# Side-chain changes in a nanobody against MftB

The target was mycofactocin binding protein MftB from Bowmanella, possibly a single domain of it: MRSLQAADIQLTEYHTPPHWVVYVGQYKQTLLFPSKAKVLYDFIQQSDSVPFSSRVLREQFAGTDDEFLQLIDRLLSAGLLVQSI

The starting nanobody, numbered sequentially along its chain: EVQLQASGGGLVQAGGSLRLSCAASGRTAGIRYFAWFRQAPGKEREFVTAILWSVGLTSYTDSVKGRFTISRDNAKNTVYLEMNSLKPEDTAVYYCATRVTHSVGSLTTEEDYDYWGQGTQVTVSS

All structures and binding effects described here were predicted, and none was measured.

## 1. S54->V + L57->D

In the nanobody's CDR2, S54 made a backbone hydrogen bond to target Q83, and L57 lay against target F68, L69 and I72. The mutant was predicted to perform far worse than the starting design, which remained the incumbent. No reliable complex emerged. Burying a carboxylate among hydrophobic residues was the likely cost, although the valine may have contributed.

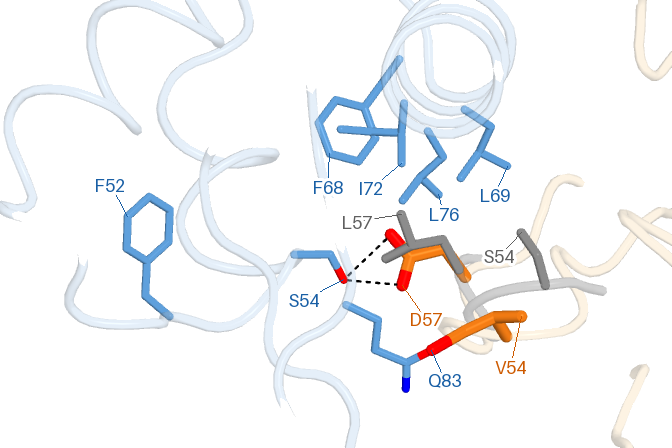
Binder L57->D and S54->V near target F68, L69, I72 and Q83, with old side chains gray, new ones orange and target residues blue. In every panel, a dashed line is a polar contact in that particular model; the discussion ignores those that don't recur across predictions.

## 2. A50->S + L57->E

Binder A50, in CDR2, only grazed target L69, while L57 covered the hydrophobic patch. The resulting binder was modelled as far looser than the incumbent, and its placement was uncertain. Glutamate is longer than aspartate but just as charged, so it probably suited the patch no better. The serine's effect could not be separated.

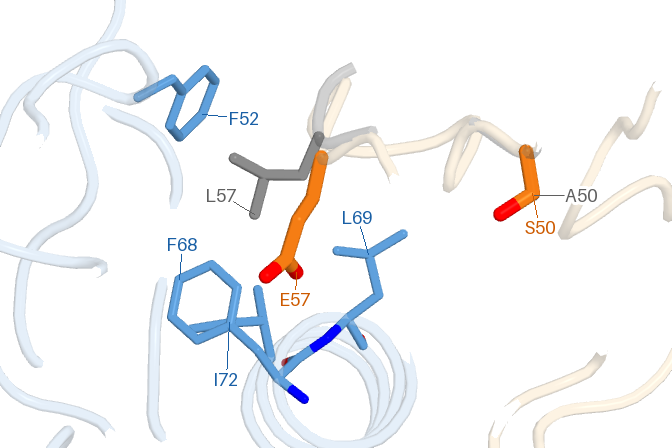
Binder L57->E and A50->S, laid onto the earlier pose near target F68, L69 and I72.

## 3. L57->F + R99->T

The same leucine was changed along with CDR3's R99, which hydrogen-bonded to target Q70. The pair left the binder about equally potent in prediction, and the incumbent stayed. F57 kept the leucine's partners and added target L4, F52 and L57, whereas T99 made no lasting contact. Wider hydrophobic coverage may have offset the lost hydrogen bond.

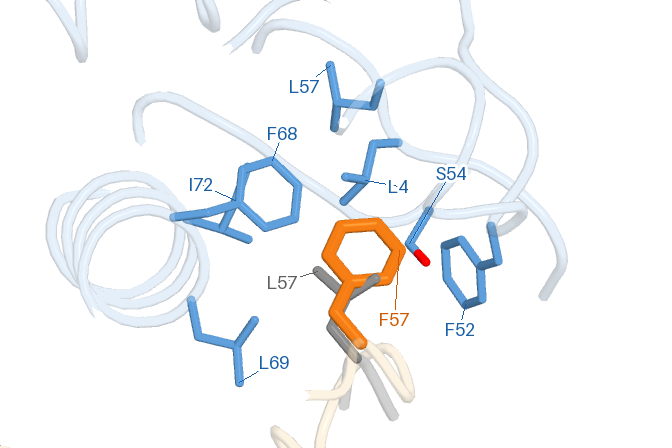
Binder L57->F among target L4, F52, L57, F68, L69 and I72.

## 4. A50->D + S106->M

Binder A50 sat at the edge of target L69, and S106 in CDR3 hydrogen-bonded to target D66. This form was computed to perform far worse than the incumbent, with no dependable binding geometry. Either change could have been responsible: aspartate put charge beside a leucine, and methionine removed a hydroxyl suited to the target's carboxylate.

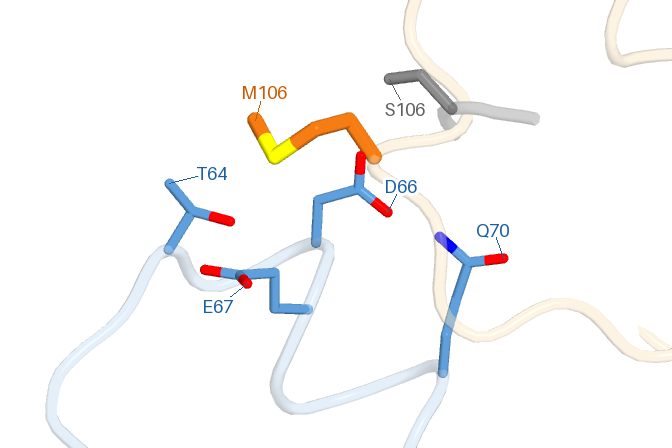
Binder S106->M, laid onto the earlier pose near target T64, D66, E67 and Q70.

## 5. L107->F

In CDR3, L107 rested on target D66, L69 and Q70 and made a backbone hydrogen bond to D66. The mutant was predicted to bind about as tightly as the incumbent and was not adopted. F107 kept the packing but lost the bond. Elsewhere, binder Y33 gained contact with target L69 and binder S59 bonded to D66, while binder V55 left target F52 and L76. Gains and losses apparently balanced.

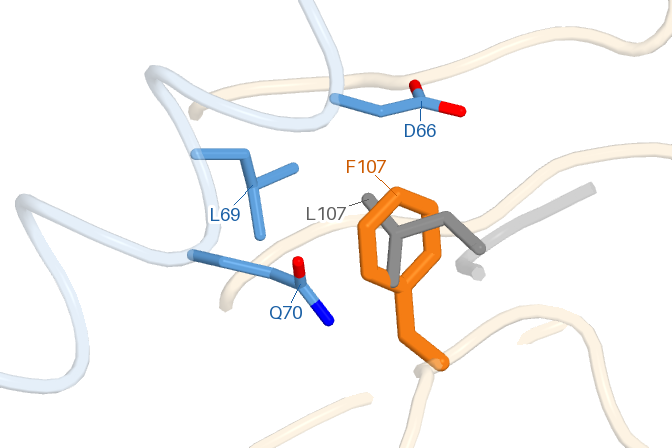
Binder L107->F beside target D66, L69 and Q70.

## 6. S59->T + H102->L

Binder S59, in CDR2, brushed target D65, D66 and L69, and H102 in CDR3 had no persistent partner. Together the changes raised predicted potency, and the mutant became the incumbent. T59 packed against target D65 and L69, and L102 against target D73 and R74. Both plausibly added nonpolar contact along the helix, so neither could take sole credit.

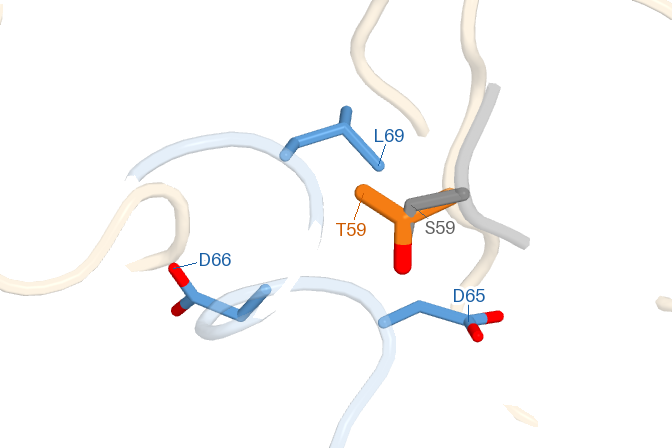
Binder S59->T beside target D65, D66 and L69.

## 7. R32->Q + Y33->D

In CDR1, R32 formed a salt bridge with target D73 and a hydrogen bond to target S77, while Y33 both packed against D73 and bonded to it. The mutant's computed performance fell far below the incumbent's, and no credible complex was found. Removing a positive charge and adding a negative one probably turned attraction to D73 into repulsion.

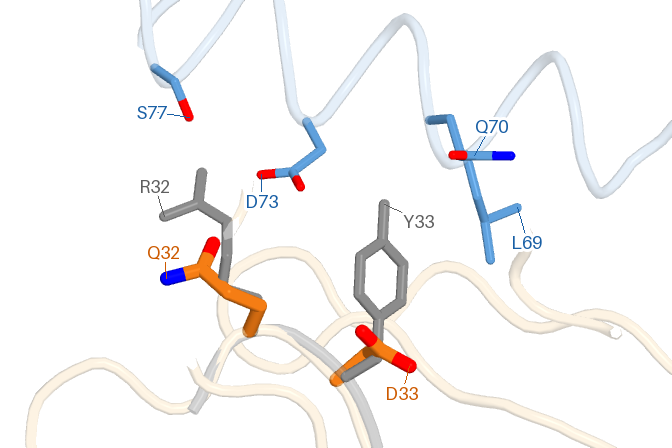
Binder R32->Q and Y33->D, laid onto the earlier pose near target L69, Q70, D73 and S77.

## 8. R32->Y + S106->H

Binder R32 and S106 held separate acidic residues on the target helix, D73 and D66 respectively. With both replaced, the binder was expected to be far looser than the incumbent and had no well-defined position. Tyrosine could not supply a salt bridge, and histidine may have been too bulky for the serine's place. Their shares in the loss remained unknown.

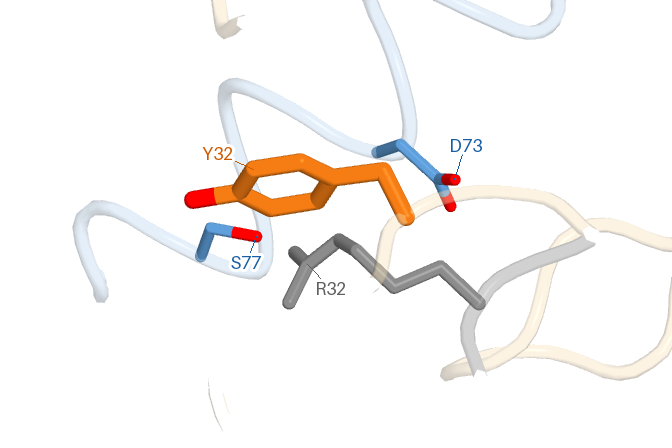
Binder R32->Y near target D73 and S77.

## 9. D112->G

Binder D112, late in CDR3, made no sustained contact with the target. Glycine rendered the binder more potent in prediction, giving a new incumbent. G112 made no contact either, but binder Y33 gained a hydrogen bond to the backbone of target L69. The benefit seemed indirect, perhaps from a freer loop or from less negative charge on a binder facing an acidic helix.

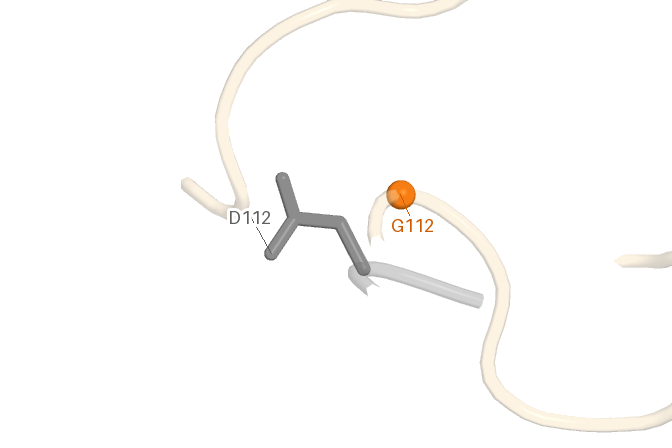
Binder D112->G, with no target residue close enough to be drawn.

## 10. L52->F + L102->I

Binder L52, in CDR2, lay on target L69, I72 and D73, and L102 now touched target R74 and S77. This form was predicted to perform far worse than the incumbent. F52 additionally reached target L76, but binder S54 lost its backbone bond to target Q83, and I102 merely skimmed S77. The larger ring may have displaced CDR2 while isoleucine's different branching cost packing.

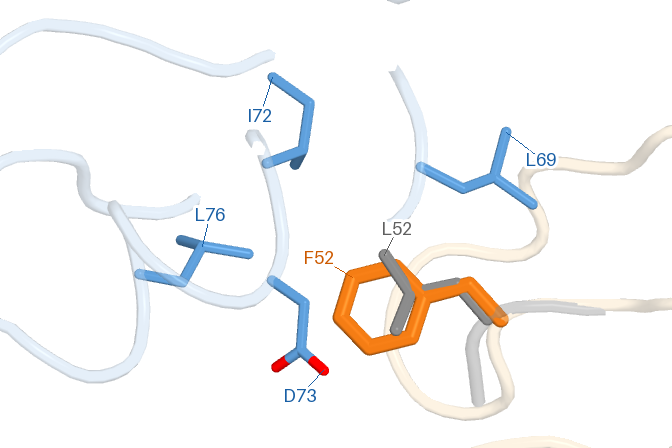
Binder L52->F against target L69, I72, D73 and L76.

## 11. Y33->F + T59->S

Binder Y33 packed against target L69 and D73 and hydrogen-bonded to both, while T59 touched and bonded to target D65. The resulting binder was modelled as about as tight as the incumbent, which was retained. F33 lost the hydrogen bonds but covered target L69, Q70 and D73, and S59 kept only glancing contacts. The ring at 33 therefore seemed to matter more than its hydroxyl.

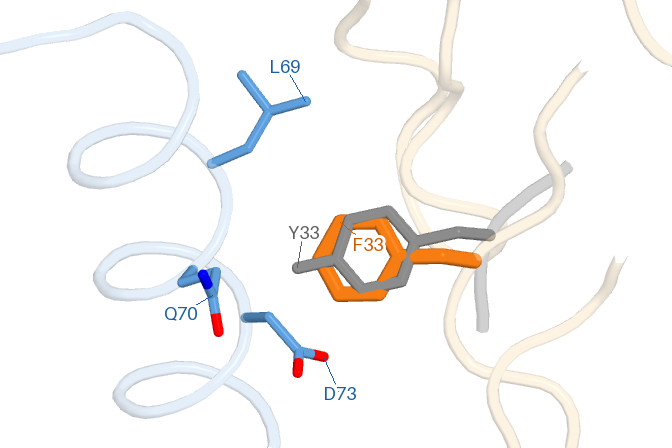
Binder Y33->F against target L69, Q70 and D73.

## 12. Y33->S

This change kept a hydroxyl but removed the binder ring that lay over target L69 and D73. It made the binder far less potent than the incumbent in prediction, leaving no trustworthy pose. Serine was presumably too short to fill the space or reach the tyrosine's partners. Together with the phenylalanine mutant, this pointed to aromatic packing as the position's main contribution.

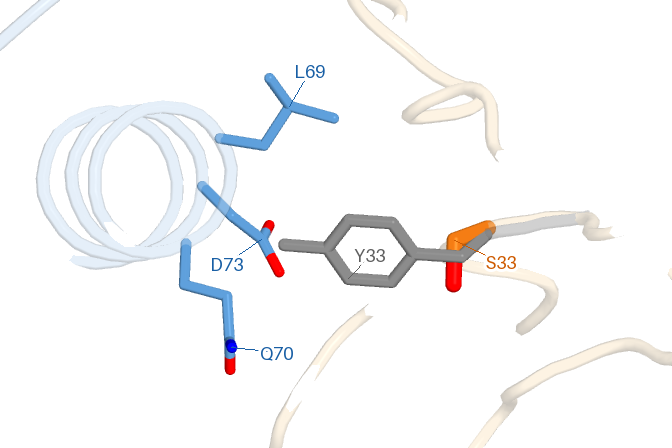
Binder Y33->S, laid onto the earlier pose near target L69, Q70 and D73.

## 13. L107->H

Binder L107 still spanned target D66, L69 and Q70. The histidine form was computed to perform far worse than the incumbent. H107 hydrogen-bonded to D66, as did binder T59, but it no longer packed against Q70. Binder R99 also lost its bond to Q70, and binder Y33 and L57 each lost an interaction with L69. Since phenylalanine had been tolerated, polarity was a likelier problem than ring shape.

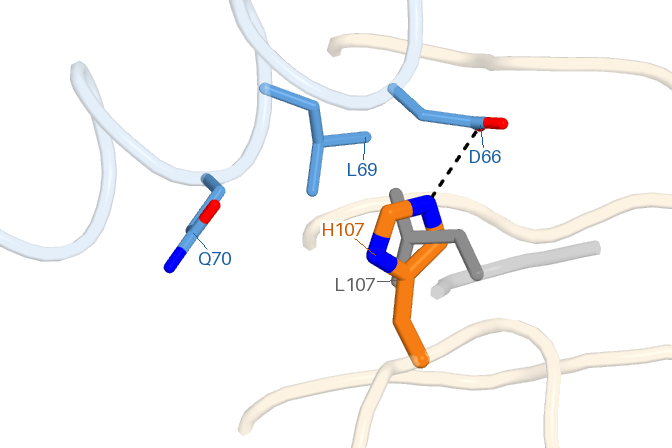
Binder L107->H beside target D66, L69 and Q70.

## 14. L52->F

The binder leucine over target L69, I72 and D73 was now changed alone. The mutant was predicted to bind more loosely than the incumbent. Again the ring reached target L76, and again binder S54 lost its bond to target Q83, suggesting that extra bulk shifted the loop. The loss was smaller than in mutant 10, implying that L102->I had added to the damage there.

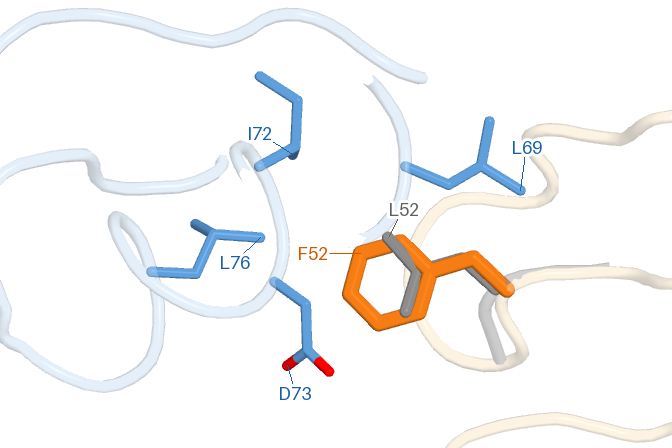
Binder L52->F beside target L69, I72, D73 and L76.

## 15. Y33->R + V55->E

Binder Y33 covered target L69 and D73, and V55 in CDR2 rested on target L76 and Q83. The pair rendered the binder far less potent than the incumbent in prediction, with no convincing complex. Arginine might have paired with D73, but it sacrificed the aromatic ring, and glutamate brought charge against a leucine. Either could have accounted for the loss.

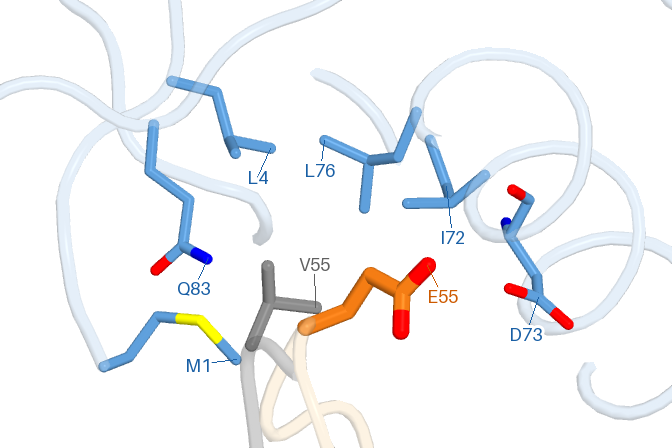
Binder V55->E, laid onto the earlier pose near target I72, D73, L76 and Q83.

## 16. L57->F + V104->P

Binder L57 contacted target M1, S54, F68, L69 and I72, whereas V104 in CDR3 had no regular partner. This form was predicted to perform better than the incumbent and replaced it. F57 kept target F68, L69 and I72 and exchanged the other two for L4 and F52, while P104 lightly touched target Q70. The ring may have filled the patch more fully, this time with binder R99 intact, and proline may have stiffened CDR3. Neither change was tested alone.

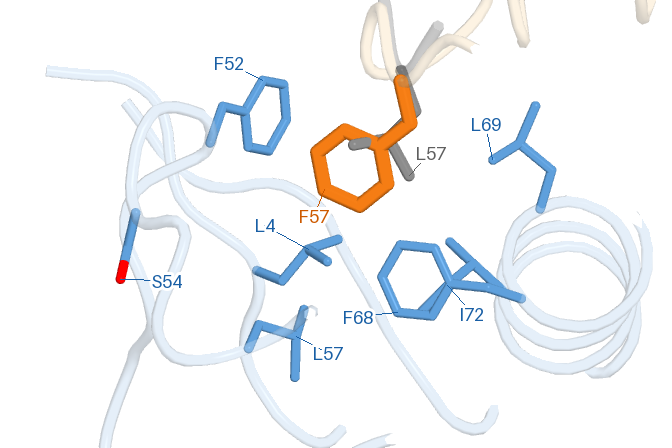
Binder L57->F among target L4, F52, F68, L69 and I72.

## 17. L107->Y

Binder L107 retained its packing on target D66, L69 and Q70 and its backbone bond to D66. The tyrosine mutant was modelled as a far looser binder than the incumbent and had no reliable placement. Phenylalanine had been accommodated, albeit in an earlier background, so the added hydroxyl was the likely difficulty, through either polarity or length.

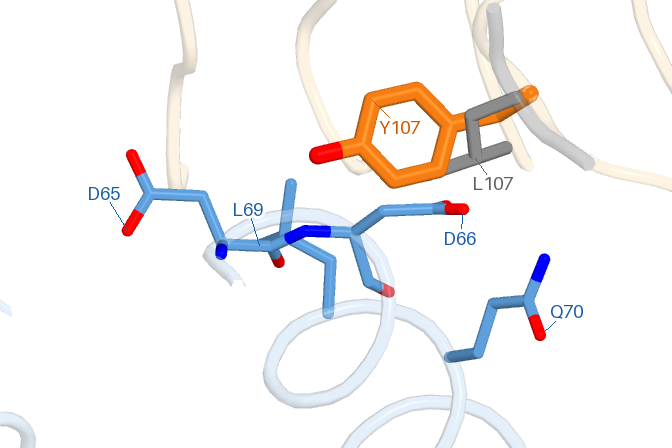
Binder L107->Y near target D65, D66, L69 and Q70.

## The final design and what the target favored

The best design was mutant 16, which carried L57->F + S59->T + H102->L + V104->P + D112->G. It was predicted to bind far better than the start, with a confidently modelled interface.

Its sequence was: EVQLQASGGGLVQAGGSLRLSCAASGRTAGIRYFAWFRQAPGKEREFVTAILWSVGFTTYTDSVKGRFTISRDNAKNTVYLEMNSLKPEDTAVYYCATRVTLSPGSLTTEEGYDYWGQGTQVTVSS

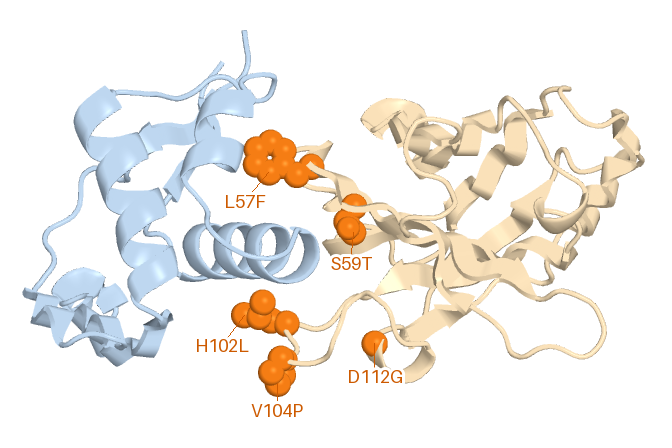
The final complex, with the target pale blue, the binder pale orange and the side chains that differ from the start shown as orange spheres.

The predictions favored nonpolar packing along the target helix from D65 to S77, supported by polar partners for its acidic residues. Binder position 57 called for a large hydrophobic side chain over target F68, L69 and I72, with phenylalanine also reaching target L4 and F52. Binder 33 needed an aromatic ring, 52 suited leucine better than phenylalanine, and 107 accepted either of those two. Binder V55 and T59 extended the packing.

The preferred designs also kept binder R32 paired with target D73, binder S106 and the backbone of L107 bonded to target D66, and binder R99 and the backbone of G105 bonded to target Q70. Leucine at binder 102 and glycine at 112 were favored, although neither was a firm contact in the final model. One possible liability remained in framework R72, close to the like-charged target R2.

The predictions argued against a tiny side chain at binder 33, extra bulk at 52 and polar rings at 107. On the evidence of paired changes only, they also disfavored replacing binder R32 or S106, or placing acidic residues at binder 33, 50, 55 or 57, beside the target's hydrophobic patch and acidic helix.